Binder mutations at the surface of a bacterial acyltransferase

The target is a bacterial acyltransferase.

Target sequence: MERADRREGGGGRRARRQSGARGPGVERYTAAAYVDSGEGARLRRVLLRAVCKTFGNGVRIGLGVLVLHPHTFEIGDAVFIGAQTYLQGRHDGQCVIGPHTWIGPQSYFDCRSLTLEEYVGWGPGAKVLGSEHTGEPIDKPIIQTDLVIKPVRVKKWADIGVNAVLLPGVTVGEGAIVGAGAVVTKDVADWAIVAGVPAKRIKWRKEPAAKA

Starting minibinder sequence: GVDLLNITPEELEEFKAEIKAELEEKLKDSEEGMKLLEAMMDAFEKDKDGPFGRAATLLLMRELLLRAAKDPEYRRKVSAQYKKEKAEDEAAAQ

Predicted starting complex, target first:
Amino acid sequence: MERADRREGGGGRRARRQSGARGPGVERYTAAAYVDSGEGARLRRVLLRAVCKTFGNGVRIGLGVLVLHPHTFEIGDAVFIGAQTYLQGRHDGQCVIGPHTWIGPQSYFDCRSLTLEEYVGWGPGAKVLGSEHTGEPIDKPIIQTDLVIKPVRVKKWADIGVNAVLLPGVTVGEGAIVGAGAVVTKDVADWAIVAGVPAKRIKWRKEPAAKA
Amino acid sequence: GVDLLNITPEELEEFKAEIKAELEEKLKDSEEGMKLLEAMMDAFEKDKDGPFGRAATLLLMRELLLRAAKDPEYRRKVSAQYKKEKAEDEAAAQ
Repeated sequence: MERADRREGGGGRRARRQSGARGPGVERYTAAAYVDSGEGARLRRVLLRAVCKTFGNGVRIGLGVLVLHPHTFEIGDAVFIGAQTYLQGRHDGQCVIGPHTWIGPQSYFDCRSLTLEEYVGWGPGAKVLGSEHTGEPIDKPIIQTDLVIKPVRVKKWADIGVNAVLLPGVTVGEGAIVGAGAVVTKDVADWAIVAGVPAKRIKWRKEPAAKA
Repeated sequence: GVDLLNITPEELEEFKAEIKAELEEKLKDSEEGMKLLEAMMDAFEKDKDGPFGRAATLLLMRELLLRAAKDPEYRRKVSAQYKKEKAEDEAAAQ
């Protein structure tokens, strides 16, 4: 699959679509066509089931998916991981992908300490970073400074837009929507819709409870 | 070691041959183990992934089968799971 720049930059289905419901039908047919169902896929499922901390039933993994340090992963039932997604676990990390979560192709996960809860929609090309260099002391090259691991959580039912980026340490709230291409630098409240670089709330799907 | 990021198809074949020979030696006294190795190598040969992904798969396969060589209960579990998933795949293809 070639050309990110020419791929459905306008959000494809989305330009004149009224709802994601129309999208799921088409996207499911397309996703099924791209799911690796050959003997190699079976081999990878059996191997990953044997080496992951947990590995659910009905997991589907696309071609070219790489899982580093799989023993640090808990993968729930009915998870879909789209083609060419890179799941970089760490030997000292923990990565949880909750049941029924759908991960679009060409995603990048730096999974130091990551939780995607159930029924998360993770857009194609979206990325998460789980650590950053301190940059201290100032008289060292940044790549020689310490790494700080900052946990990331995406709560249930949230939707992460195509090509969005989650920075270390953020929590995306339940049912929140992160717009395509957004860079999330701070927590996203439950049921918020955020967009932009840096991401800002542009409206609510559901107003927050006043008694927080 | 093999540089997985830059592995060539030729290097992958050499890597596969080395791992296969090692696993055959470790599993030679187990009919179940040799059948499992044969089935997994057959699936590997039909794998459509690129050389980097296939090399990563070989490493996972080596780790699993070395454990299966040492632990008969584990070997039975993996063999059963592999057969189950194969049957499920074949049923879905009907």

Every structure and every effect on binding described here is a computed estimate, presumably reasonable but never measured.

1. Q: Is E85V, in the binder's fourth helix, worth making? A: Probably not; binding is predicted to fall. In the starting design, binder E85 rests against target R42 and V46 and forms salt bridges with target R45 and R49. Valine still meets the first two residues, but it has no charge to pair with the arginines. Binder K46 also stops packing against target E39, as does binder Y82 against target R42. The lost salt bridges are the likeliest cost, and the starting design remains the best design so far.

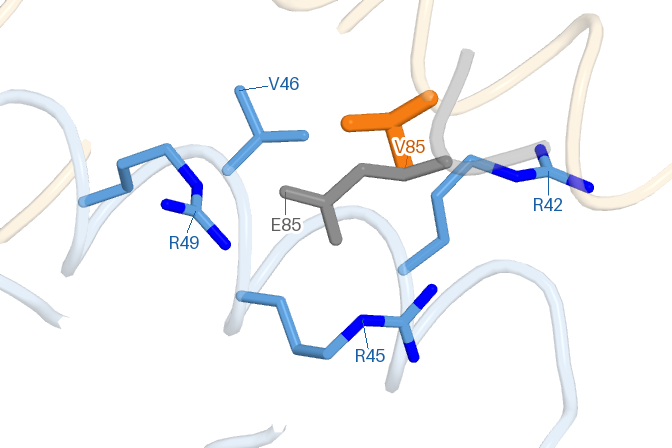
E85V is shown with target R42, R45, V46 and R49, with the old side chain in gray, the new one in orange and the target's residues in blue. Throughout, dashed lines are the polar contacts of just the one model drawn; a bond that most other predictions lack is treated as absent in the text.

2. Q: Would F52A, in the third helix, strengthen the binder's grip on the target? A: Yes, it is predicted to strengthen binding. Binder F52 lies against L66, on a target strand, whereas alanine only grazes that leucine. Binder L64 also loses touch with target A50, so the contacts alone do not explain the gain. One possibility is that the bulky ring is awkward to fit here and a methyl group lets the helix settle more easily. F52A is carried forward.

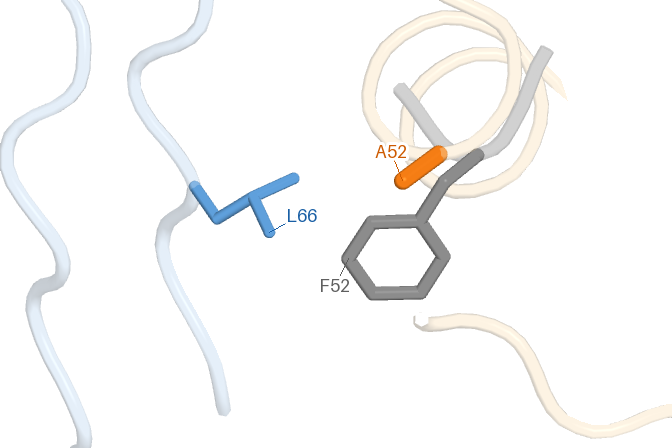
F52A is shown beside target L66.

3. Q: Does L5E, in a loop near the start of the binder chain, make it bind more tightly or more loosely than the best design so far? A: Neither; it is expected to bind about as well. Binder L5 makes only glancing contact with target L66 and Y86, and glutamate keeps just the light touch on Y86. A position so loosely engaged probably has little hydrophobic burial to lose when it takes on a charge. The mutation is not kept.

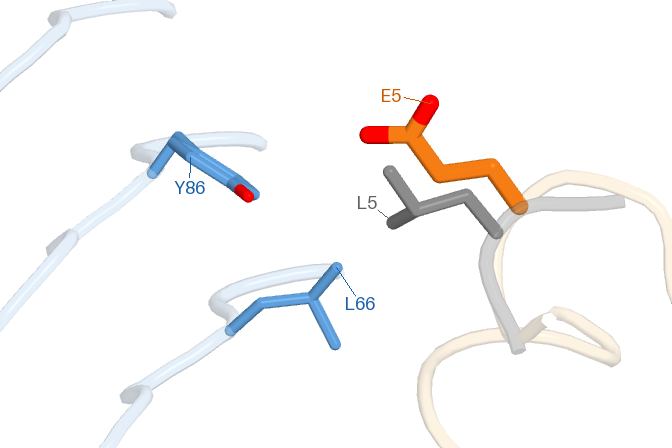
L5E is shown with target L66 and Y86.

4. Q: Does E63D, in the binder's third helix, compromise binding? A: No, predicted binding is intact. Binder E63 makes a hydrogen bond to target H71, while aspartate, one carbon shorter, holds no lasting contact with the target. Elsewhere, binder K48 comes to rest against target L63, and binder L60 parts from target L48. These changes may offset one another, or the hydrogen bond may simply be worth little. The binder keeps E63.

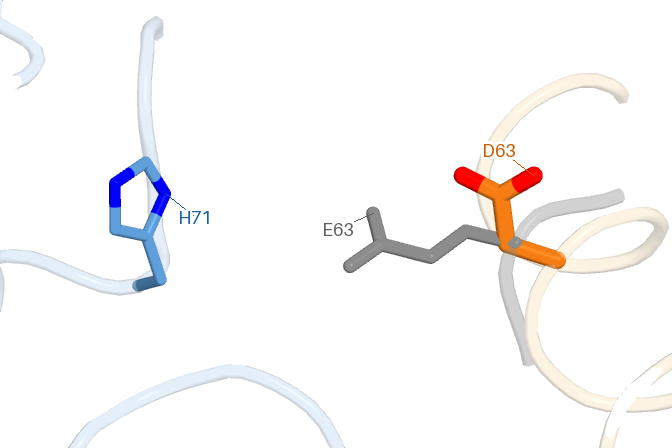
E63D is shown beside target H71.

5. Q: Is it worth putting A56Y into the binder's third helix? A: Not for binding; no change is expected. Binder A56 only brushes target L66. Tyrosine lies against both L66 and V67 of the target strand and makes a hydrogen bond to the V67 backbone, but the salt bridge between binder D49 and target R44 disappears. The large ring may give up as much elsewhere as it gains locally. The mutation is set aside.

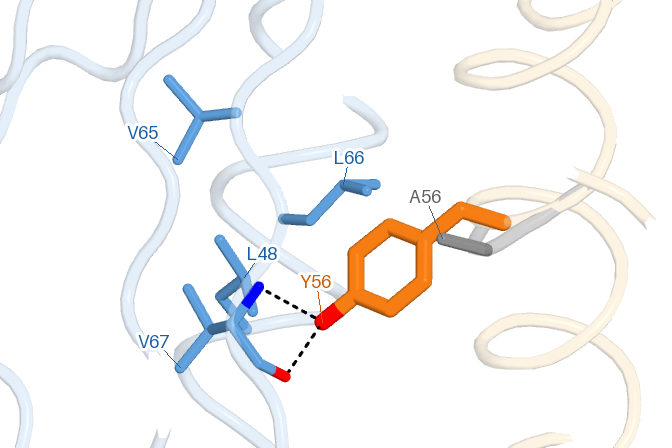
A56Y is shown with target L48, V65, L66 and V67.

6. Q: Would M40F, in the second helix, tighten the binder's hold? A: No, modelled binding stays roughly where it was. Methionine and phenylalanine both sit against L43 and L47 on the target helix. With the ring in place, binder L64 regains contact with target A50, while binder Y82 loses contact with target L43. The leucine patch seems to accept either hydrophobic side chain without rewarding the extra bulk. M40 stays in the binder.

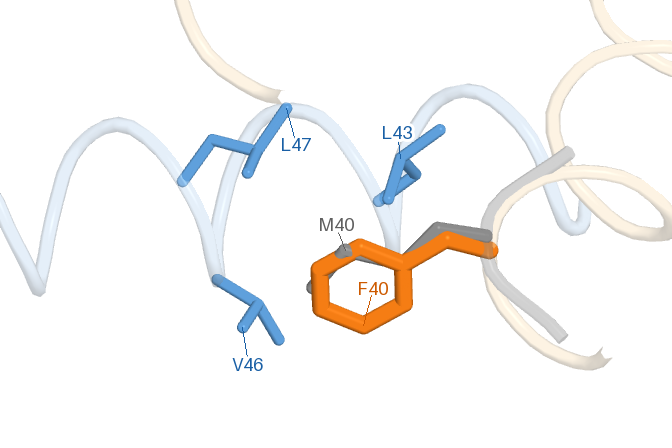
M40F is shown with target L43, V46 and L47.

7. Q: With K86N in its fourth helix, does the binder hold the target more tightly or more loosely than the best design so far? A: More loosely, according to the prediction. Binder K86 lies against target R42. Asparagine keeps that contact and adds a hydrogen bond to the same arginine, so the contacts do not account for the decline. Asparagine generally suits a helix less well than lysine does, which might outweigh the added bond. The binder keeps K86.

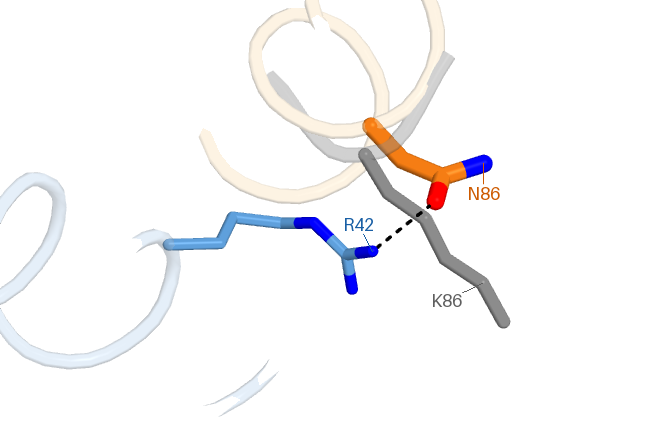
K86N is shown beside target R42, with the old binder laid onto the new pose.

8. Q: Is binding compromised by E85M, in the binder's fourth helix? A: Yes, it is predicted to suffer. Methionine is long enough to lie along target R42, R45 and V46, but it cannot make glutamate's salt bridges to target R45 and R49. Binder Y82 also slips away from target L43. Since valine and methionine both fall short of glutamate, the negative charge appears to be what matters among these arginines. E85 is retained.

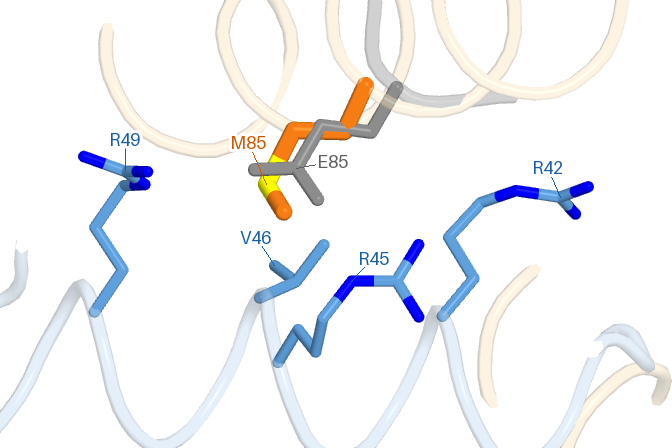
E85M is shown with target R42, R45, V46 and R49.

9. Q: Is A56Q, in the binder's third helix, a worthwhile mutation? A: Probably, yes. A gain in binding is predicted. Where alanine scarcely reaches target L66, glutamine settles against it and makes a hydrogen bond to the backbone of target V67. An exposed strand backbone is a natural partner for a side-chain amide. Tyrosine also bonds to that backbone, but glutamine does so without breaking the salt bridge from binder D49 to target R44, which may explain the difference. A56Q joins F52A in the best design so far.

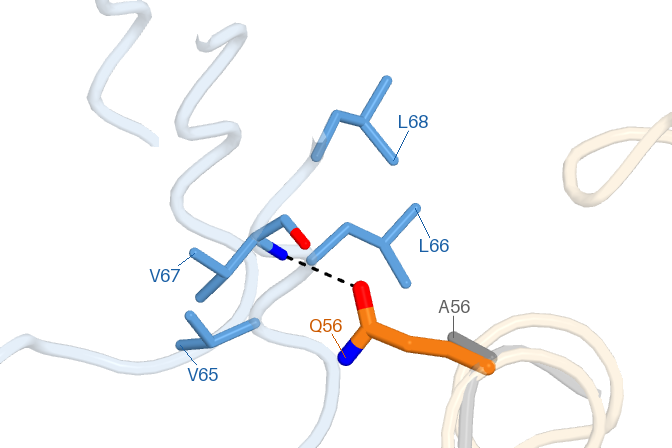
A56Q is shown with target V65, L66, V67 and L68.

10. Q: Would F15L, in the first helix, give the binder a firmer grip? A: No, computed binding remains about the same. Neither phenylalanine nor leucine makes sustained contact with the target from this position. Exchanging one hydrophobic residue for another away from the interface presumably leaves the binding surface much as it is. The mutation is not carried forward.

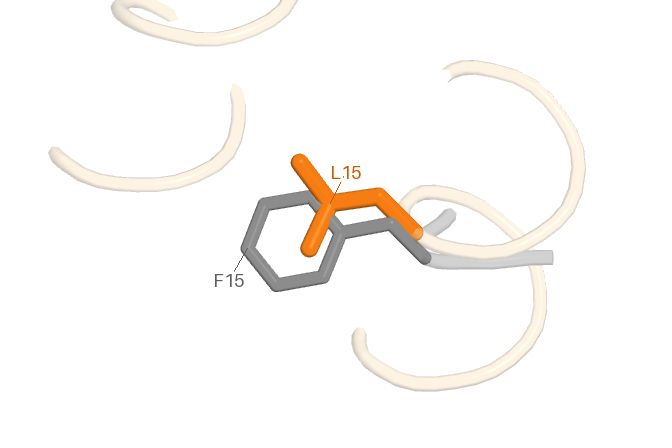
F15L is shown, with no target residue near enough to be drawn.

11. Q: Does D42G, in the binder's second helix, give tighter or looser binding than the best design so far? A: Neither; the two are predicted to bind similarly. Binder D42 sits close to target E39, putting two negative charges side by side. Glycine removes that pairing and leaves only a faint contact with the glutamate. The repulsion may be weak to begin with, or its relief may be cancelled by glycine's tendency to loosen a helix. The binder keeps D42.

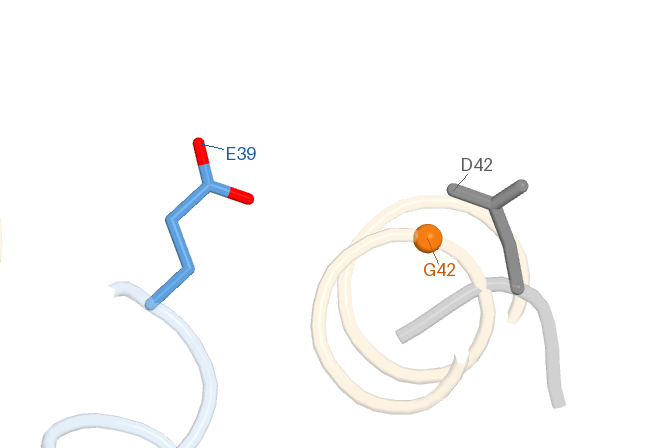
D42G is shown beside target E39.

12. Q: Does Q56K, in the binder's third helix, impair binding? A: Yes, weaker binding is expected. Lysine gives up glutamine's hydrogen bond to the backbone of target V67 and merely skims target L66 and L68. The salt bridge from binder D49 to target R44 is lost as well. A charged tip probably gains little beside these hydrophobic strand residues, leaving nothing to make up for the losses. Q56 stays.

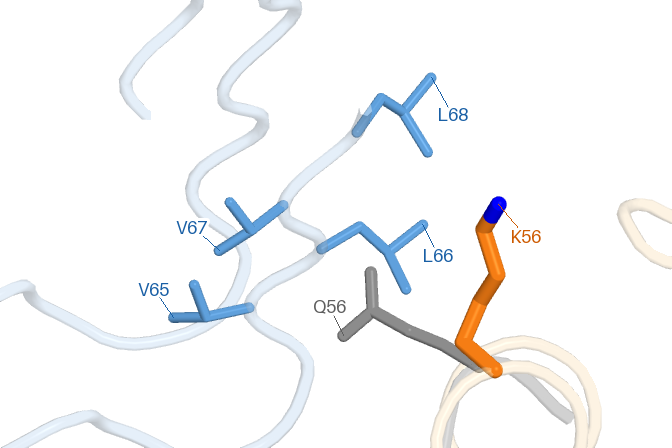
Q56K is shown with target V65, L66, V67 and L68.

13. Q: Is Q56N, at the same binder position, worth making? A: Probably not; a drop in binding is predicted. Asparagine still rests against target L66 and carries the same amide as glutamine, but the hydrogen bond to the backbone of target V67 is gone. With one carbon fewer in the side chain, the amide apparently cannot reach its partner, which suggests that length matters here along with chemistry. Glutamine is again retained.

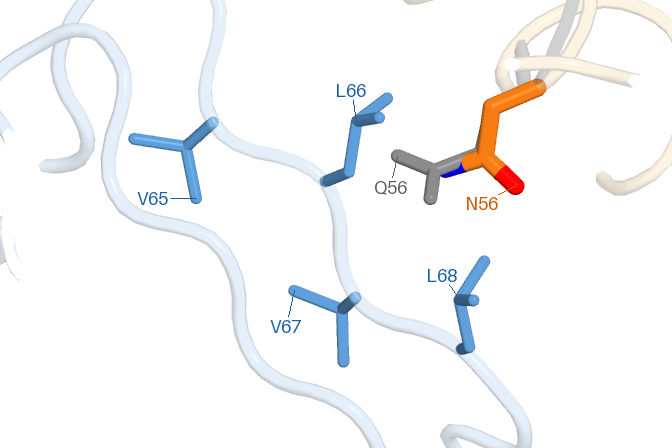
Q56N is shown with target V65, L66, V67 and L68.

14. Q: Would L4V, in the binder's opening loop, strengthen its grip? A: No, binding is expected to stay roughly level. Binder L4 has no persistent contact with the target, and neither does the valine that replaces it. Shortening this side chain therefore seems to take nothing from the interface and add nothing to it. The mutation is left out.

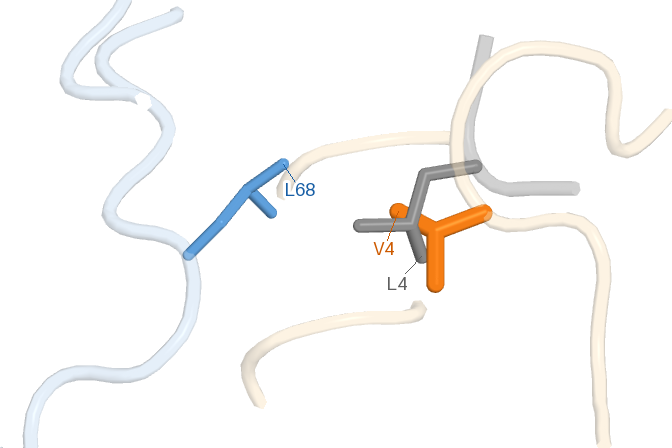
L4V is shown with target L68.

15. Q: With L64V in its third helix, does the binder hold on more tightly or more loosely than the best design so far? A: More tightly, in the prediction. Binder L64 meets target L47, while valine sits against both L47 and A50 of the target helix. Although it is smaller, valine branches closer to the backbone, and that compact shape may fit this hydrophobic surface more snugly. L64V is kept.

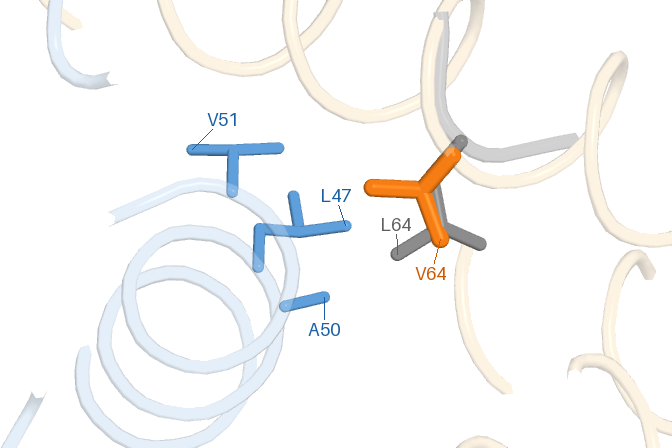
L64V is shown with target L47, A50 and V51.

The best design overall carries F52A, A56Q and L64V. It is predicted to bind far better than the starting design, and its interface is modelled with confidence.

Final binder sequence: GVDLLNITPEELEEFKAEIKAELEEKLKDSEEGMKLLEAMMDAFEKDKDGPAGRAQTLLLMREVLLRAAKDPEYRRKVSAQYKKEKAEDEAAAQ

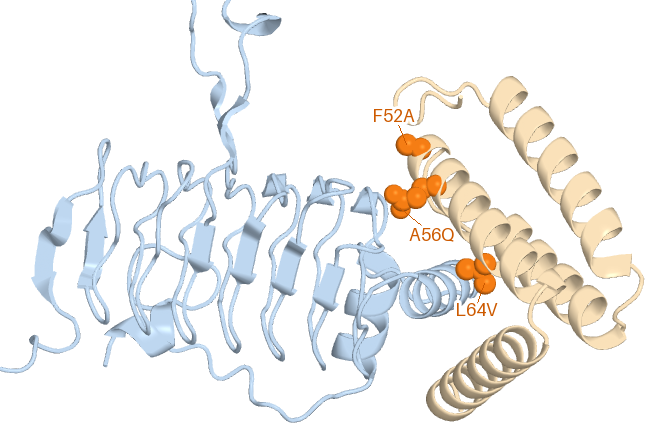
The whole final complex is shown with the target in pale blue, the binder in pale orange and the side chains that differ from the start as orange spheres.

The predictions favor a binder that covers the hydrophobic face of the target helix. Binder M40, A43, T57, L60, M61, V64 and Y82 together meet target L43, V46, L47, L48 and A50. Fit appears to count for more than size: valine is preferred to leucine at binder position 64, and phenylalanine adds nothing at position 40. Along the target strand, the predictions favor a small residue at binder position 52, beside target L66, and glutamine at position 56, where it reaches the backbone of target V67.

Around this center, the favored design pairs opposite charges. Binder E85 bridges to target R45 and R49, and both uncharged replacements lower predicted binding. Binder D89 pairs with target R42 and R45, binder D47 and D49 with target R44, and binder K46 with target E39, although no trial mutates those positions.

The binder changes to avoid, as predicted, are a hydrophobic replacement for E85, asparagine in place of K86, phenylalanine at position 52, and lysine or asparagine in place of Q56. The mutations tried at binder positions 4, 5, 15, 42 and 63 make little predicted difference.